# Substitutions in a nanobody against HicB

The target is the HicB protein from Chroococcales.

Target sequence: MMKYKGYEAKIEYDEEDRLFFGRVINIKDVIVFDGLSVDELEQAFHEVIDEYLSDCQTLNKTPEKPISQLSSLMSGE

Starting nanobody, numbered sequentially along the chain: QLQLVESGGGLVQAGGSMRLSCAASRNIIRYSVGWHRQAPGKQRELVAKISSWITDYADSVKGRFTISRDNTKNTVYLQMNSLKVEDTAVYYCAARDGRGREDYWGQGTQVTVSS

Predicted starting complex, target first:
């Protein structure tokens, strides 16, 4: 599991395209990245998170925070 | 090869609504998927795009059109509300992977808005 700036990603193998891809977990927004090597995948992860945060600022959108296991506090209050 | 099939087009009165669908032959979560349109005698233009968290719209459709994705059905939708005669065009679905290695295009679906 990769971690960067408080985000976590699960890595999966895409057998059709013969590459690895990652998906950020514990958020509703879809954030994905891919790579053919560990180094490429990790670089892609860092880039996509940095882009997400930058775009949220530009779009005046509050970035989702992956404090996911605590996100149920409001529903279980 | 990724295949894309558009559906949902047809004739609709101005002010009406229509939803287009783009069904992919396989998982497209890592692709950038867009709707483009081409009216007769005009250049093809991007209408809406969805990639990860990002949605982007042409100014002419902002507030009227919504792009969305259902990853469980490998399908991208374009909800078109408050349709105008100038929205009349052939609408194409296109997909590009995040590295820009390949572009895939559907064959298009006609949308005709009558006054």
């Amino acid at each position: 599991m990769m971690k960067y700036k408080g985000y976590e990603a699960k890595i999966e193998y895409d057998e059709e395209d013969r590459l690895f891809f990652g998906r950020v977990i514990n958020i509703k927004d879809v954030i994905v990245f891919d790579g053919l090597s560990v180094d490429e995948l990790e670089q892609a992860f860092h880039e996509v998170i940095d882009e997400y945060l930058s775009d949220c600022q530009t779009l005046n959108k509050t970035p989702e925070k992956p404090i996911s296991q605590l996100s149920s506090l409001m529903s279980g209050e | 090869q990724l295949q894309l099939v558009e559906s949902g087009g047809g004739l609709v009165q101005a002010g009406g609504s229509m939803r287009l669908s783009c069904a992919a032959s396989r998982n497209i979560i890592r692709y950038s998927v867009g709707w483009h349109r081409q009216a007769p005698g005009k250049q093809r233009e991007l209408v809406a795009k969805i990639s990860s968290w990002i949605t982007d719209y042409a100014d002419s459709v902002k507030g009227r059109f919504t792009i969305s994705r259902d990853n469980t059905k490998n399908t991208v939708y374009l909800q078109m509300n408050s349709l105008k005669v100038e929205d009349t065009a052939v609408y194409y679905c296109a997909a590009r992977d995040g590295r820009g290695r390949e572009d895939y295009w559907g064959q298009g679906t006609q949308v005709t808005v009558s006054s």

All structures and binding effects here are computed predictions, not measurements.

## Trial 1: S52R

Problem: Binder S52, in CDR2, only grazes target V30, I31 and V32. Suppose someone swaps in S52R. Is that a predicted upgrade for binding?

Solution: Yes, an upgrade. R52 lies against target V32 and V48 and forms a salt bridge with target E51. Arginine probably supplies reach and charge that serine lacks. This variant becomes the parent sequence, on which the next trial builds.

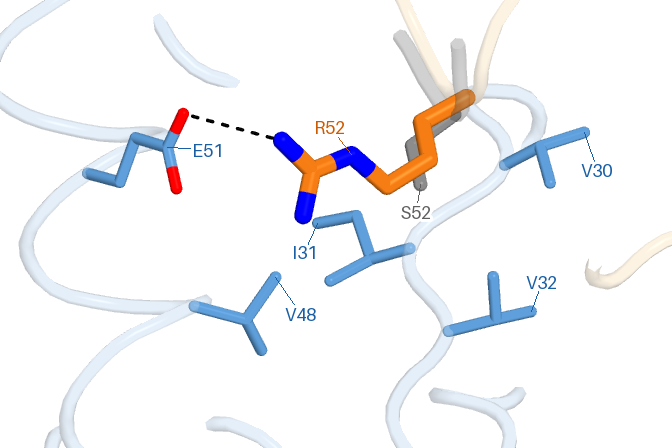
S52R near target V30, I31, V32, V48 and E51, with the old side chain gray, the new one orange and target residues blue. Only one of the repeated predictions is pictured each time, with dashes for its possible hydrogen bonds; the text goes by what most predictions agree on, which may be fewer bonds.

## Trial 2: W53N

Problem: Binder W53, in CDR2, contacts target loop residues D29 and I31 and helix residues V48, E51, Y52 and D55. It hydrogen-bonds to target D55 and, backbone to backbone, to target V30. Could W53N give the binder a tighter predicted hold?

Solution: No, a far looser hold, and the parent sequence stays. The variant has no reliable modelled placement. Asparagine is probably too small and polar to replace a broad ring spanning loop and helix.

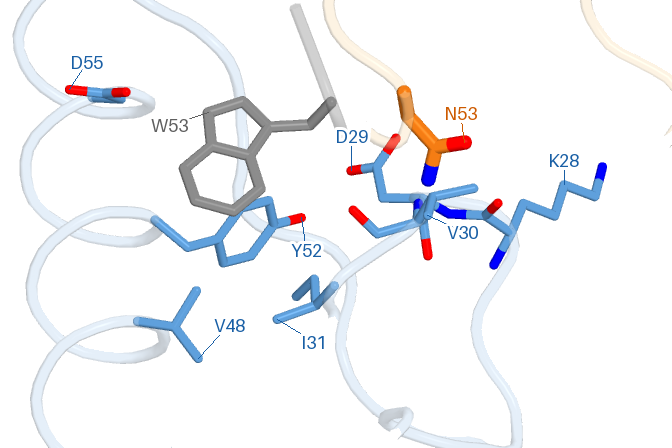
W53N laid onto the parent sequence's pose, with target K28, D29, V30, I31, V48, Y52 and D55.

## Trial 3: R99E

Problem: Binder R99, in CDR3, forms salt bridges with target D34 and E40 and rests against target L36. What does R99E do to predicted affinity?

Solution: It lowers it sharply, so R99 stays. The binder's position becomes uncertain, but the likely cause is repulsion between the new glutamate and the target's acidic side chains.

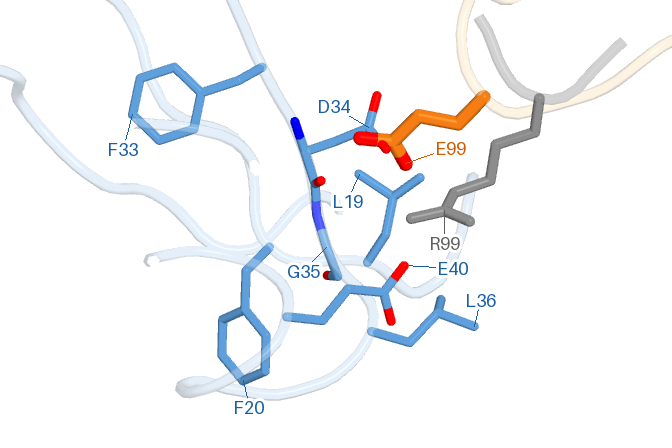
R99E laid onto the parent sequence's pose, with target residues including D34, L36 and E40.

## Trial 4: R52V

Problem: Binder R52 touches target V32 and V48 and pairs with target E51. Suppose someone swaps in R52V. Is that a predicted upgrade?

Solution: No, a downgrade, and R52 is kept. No dependable pose emerges. Valine is hydrophobic like the target's nearby valines, but presumably that cannot make up for lost length and charge.

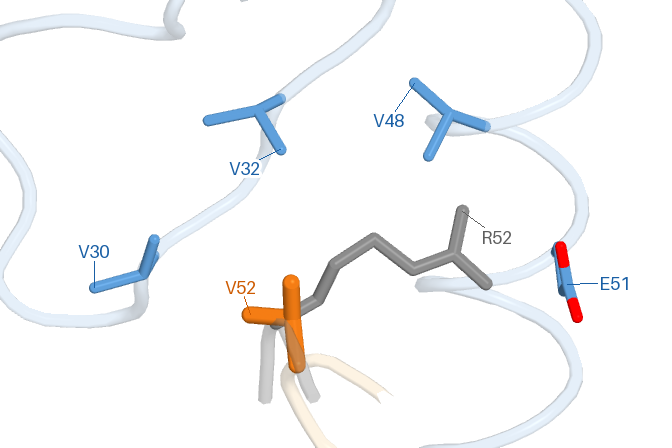
R52V with target V30, V32, V48 and E51.

## Trial 5: G100T

Problem: Binder G100, in CDR3, makes no lasting contact with the target. Could G100T tighten the predicted hold?

Solution: Yes, a tighter hold, and T100 joins the parent sequence. It makes no lasting contact either, but neighboring binder R99 gains a hydrogen bond to the backbone of target D34. Replacing flexible glycine may steady the loop that presents the arginine.

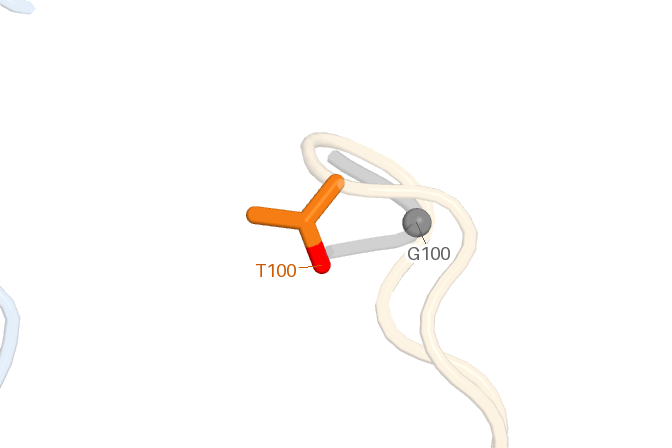
G100T, with no target residue close enough to be drawn.

## Trial 6: I29L

Problem: Binder I29, in CDR1, sits against target F21, R23, V30 and V32. What does I29L do to predicted affinity?

Solution: It raises it, and L29 is carried forward. Leucine touches only target R23 and V30 here, while binder framework residue R69 gains contact with target V30 and binder R99 regains target L36. The different branching may let the binder settle better, though leucine's own contacts do not explain the gain.

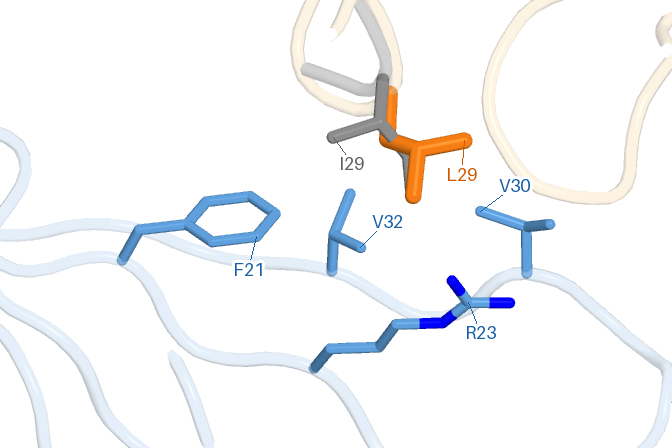
I29L with target F21, R23, V30 and V32.

## Trial 7: R30L+W53H

Problem: Binder R30, in CDR1, touches target D17, L19 and F21 and forms salt bridges with target D17 and D34. Binder W53 spans the target's loop and helix. Suppose someone swaps in R30L+W53H. Is that a predicted upgrade?

Solution: No, a large downgrade, and neither substitution is kept. The variant cannot be placed with confidence. Losing a positive charge and shrinking the ring could both hurt, and this trial cannot separate them.

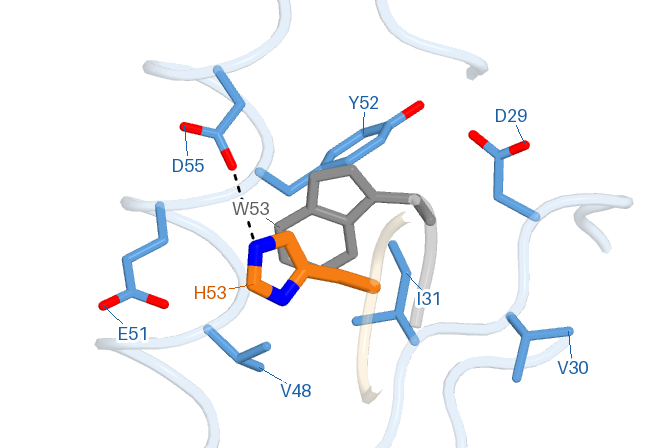
W53H with target D29, V30, I31, V48, E51, Y52 and D55.

## Trial 8: R52S+W53Y

Problem: Binder R52 and W53 both reach target V48 and E51, among their other contacts. Could R52S+W53Y give a tighter predicted hold?

Solution: No, a much looser hold, so the parent sequence stands. S52 hydrogen-bonds to the backbone of target V30. Y53 preserves tryptophan's hydrogen bonds and touches target D29, I31, Y52 and D55. Neither reaches target V48 or E51, which may explain the loss, but tyrosine's own share is unknown.

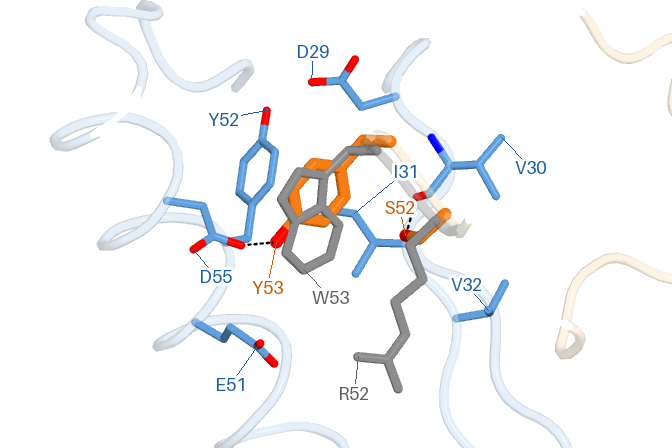
R52S+W53Y with target D29, V30, I31, V32, E51, Y52 and D55.

## Trial 9: Y31S+R99E

Problem: Binder Y31, in CDR1, just brushes target D17, while binder R99 engages target D34, L36 and E40. What does Y31S+R99E do to predicted affinity?

Solution: It lowers it greatly, and the pair is dropped. The modelled arrangement is unreliable. R99E alone is already very costly, so this result says little about Y31S.

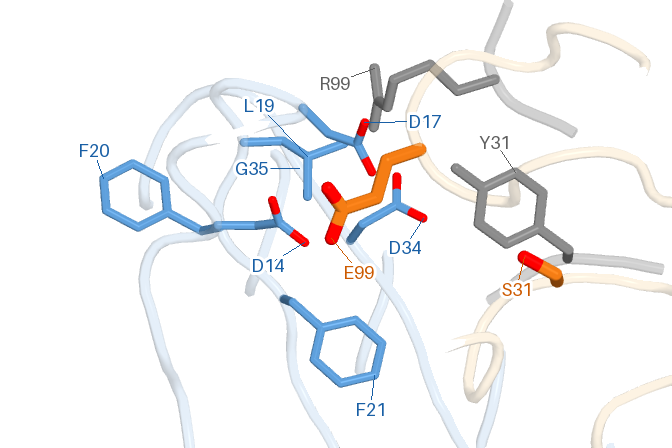
Y31S+R99E laid onto the parent sequence's pose, with target residues including D14, D17 and D34.

## Trial 10: R52G+R99T

Problem: Binder R52 pairs with target E51, and binder R99 with target D34 and E40. Suppose someone swaps in R52G+R99T. Is that a predicted upgrade?

Solution: No, a steep downgrade, and both arginines stay. No trustworthy pose results. Neither new residue is charged, which suggests that removing both long, positive side chains is costly even without added repulsion.

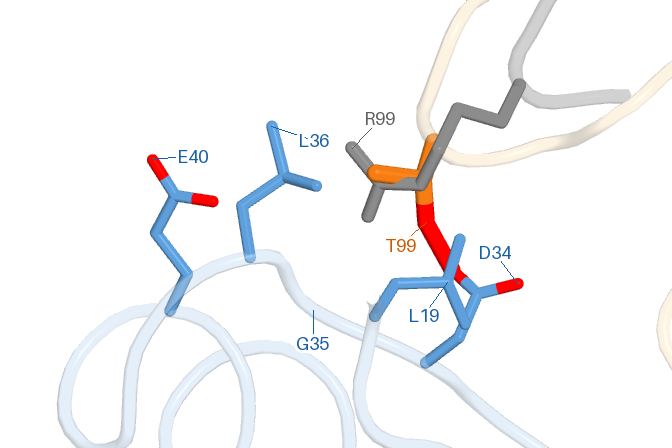
R99T with target L19, D34, G35, L36 and E40.

## Trial 11: S51E+I54L

Problem: In CDR2, binder S51 has no persistent target contact, and binder I54 only skims target D55. Could S51E+I54L tighten the predicted hold?

Solution: Yes, a tighter hold, and both enter the parent sequence. Binder E51 also lacks a persistent contact, binder L54 lightly touches target D55 and L59, and binder R30 loses contact with target L19. These small changes do not explain the gain, and neither substitution can be credited alone.

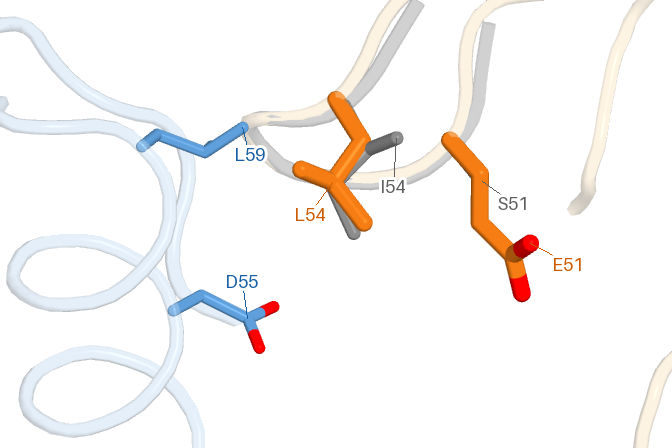
S51E+I54L with target D55 and L59.

## Trial 12: W53N

Problem: In the updated parent sequence, binder W53 retains its loop and helix contacts and its hydrogen bonds to target V30 and D55. What does W53N do to predicted affinity now?

Solution: It again lowers it sharply, so W53 stays. N53 makes only glancing contact with target D29 and V30. Binder R30 regains target L19 but loses its salt bridge to target D34, and binder L29 loses target V30. The tryptophan may therefore help seat CDR1 as well.

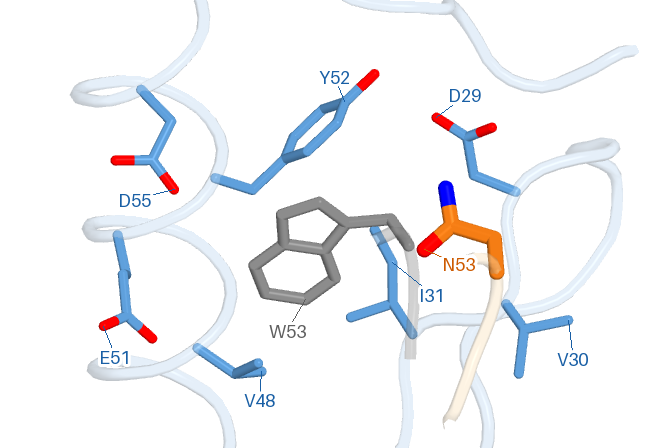
W53N with target D29, V30, I31, V48, E51, Y52 and D55.

## Trial 13: L54A+R99N

Problem: Binder L54 grazes target D55 and L59, and binder R99 bridges target D34 and E40 while touching target L36. Suppose someone swaps in L54A+R99N. Is that a predicted upgrade?

Solution: No, a large downgrade, and the parent sequence is unchanged. The pose is uncertain. Losing the arginine's salt bridges is a plausible cause, although L54A may contribute.

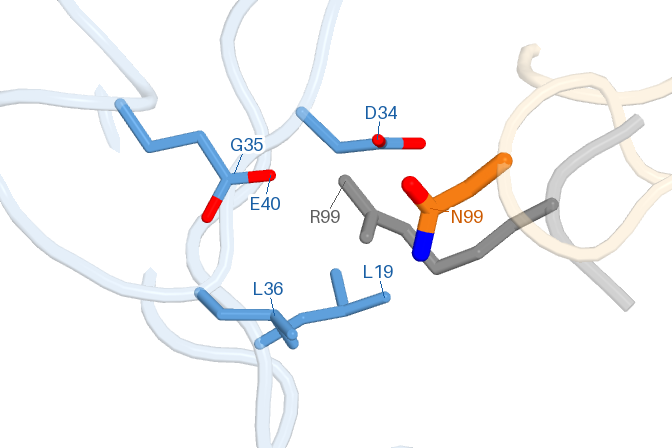
R99N with target L19, D34, G35, L36 and E40.

## Trial 14: W53V

Problem: Binder W53 covers a surface running from target D29 and I31 to target V48, Y52 and D55. Could W53V give a tighter predicted hold?

Solution: No, a far looser hold, and W53 remains. V53 touches only target D29 and Y52, without the hydrogen bonds, although binder L54 now rests against target D55. Hydrophobic character alone seems insufficient, and as with asparagine, the missing bulk probably matters.

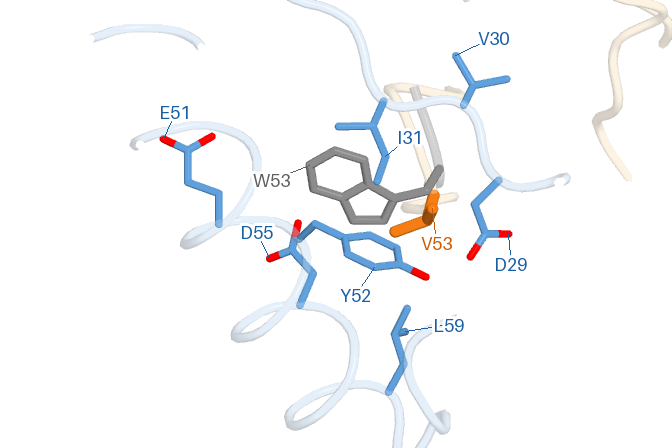
W53V with target D29, V30, I31, E51, Y52, D55 and L59.

## Trial 15: R52I

Problem: Binder R52 now engages the target through its salt bridge with target E51. What does R52I do to predicted affinity?

Solution: It lowers it greatly, so R52 stays. The binder has no convincing placement. Like valine, isoleucine is branched and uncharged, and probably a poor partner for the glutamate.

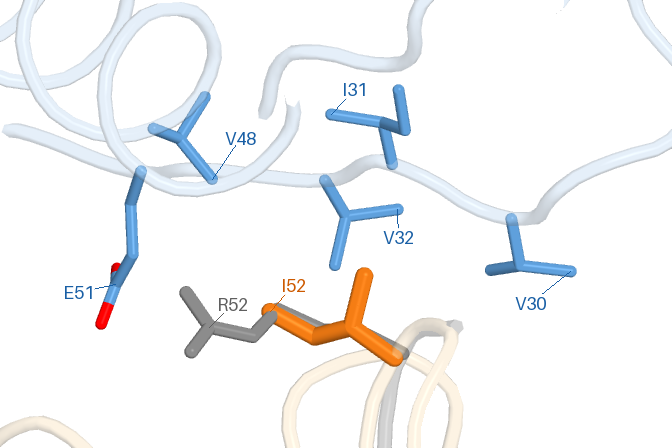
R52I with target V30, I31, V32, V48 and E51.

## Trial 16: R52K

Problem: Binder R52 still pairs with target E51. Suppose someone swaps in R52K. Is that a predicted upgrade?

Solution: No, more of a wash, and the parent sequence keeps R52. K52 lies against target V48 without the salt bridge, and the backbone of binder Q1 gains a hydrogen bond to target E16. A long, positive side chain may matter more here than that particular bridge.

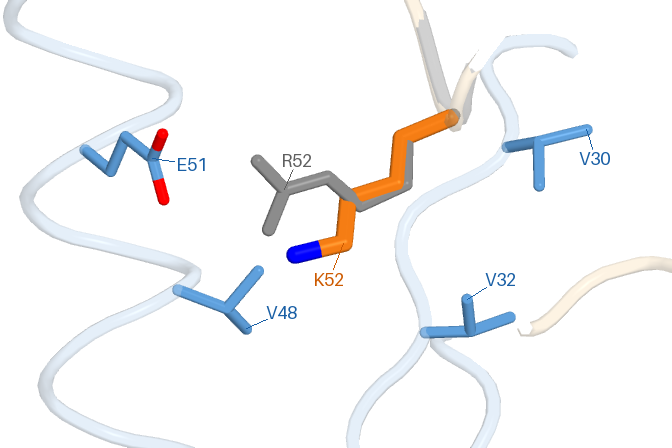
R52K with target V30, V32, V48 and E51.

## The design with I29L+S51E+S52R+I54L+G100T

The best design overall carries these five substitutions. It is predicted to bind far better than the start, and its interface is modelled with confidence.

Final sequence: QLQLVESGGGLVQAGGSMRLSCAASRNILRYSVGWHRQAPGKQRELVAKIERWLTDYADSVKGRFTISRDNTKNTVYLQMNSLKVEDTAVYYCAARDGRTREDYWGQGTQVTVSS

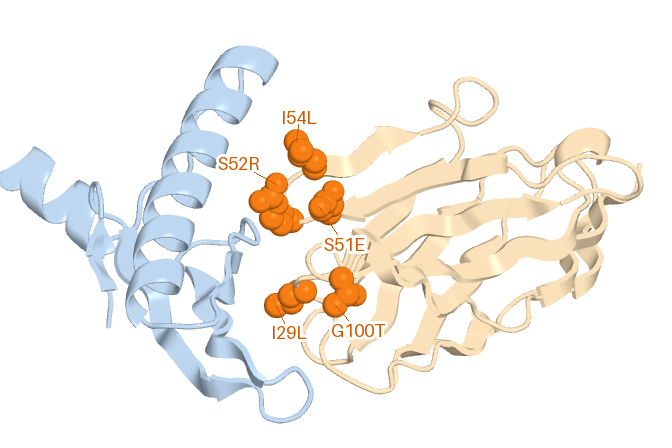
The final complex, with the target pale blue, the binder pale orange and side chains that differ from the start as orange spheres.

## What this target wants from a binder

The predictions favor tryptophan at binder position 53, where it spans the target's loop and helix and hydrogen-bonds to target V30 and D55. They also favor long, positive side chains facing the target's acids: arginine or lysine at binder position 52, near target E51, and arginine at 99, against target D34 and E40.

Binder R26 and R30 continue that pattern, the first pairing with target D14, E16 and D17 and the second with target D17 and D34, though neither is tested alone. Leucine is preferred to isoleucine at binder position 29, where it contacts target R23, V30 and V32 in the final design. Outside the main contacts, binder T100 and the combination of binder E51 and L54 are favored for less certain reasons.

The predictions argue against small side chains at binder position 53, shorter uncharged ones at 52, and a negative charge at 99. Neutral replacements at 99 also fare badly, but appear only alongside other substitutions.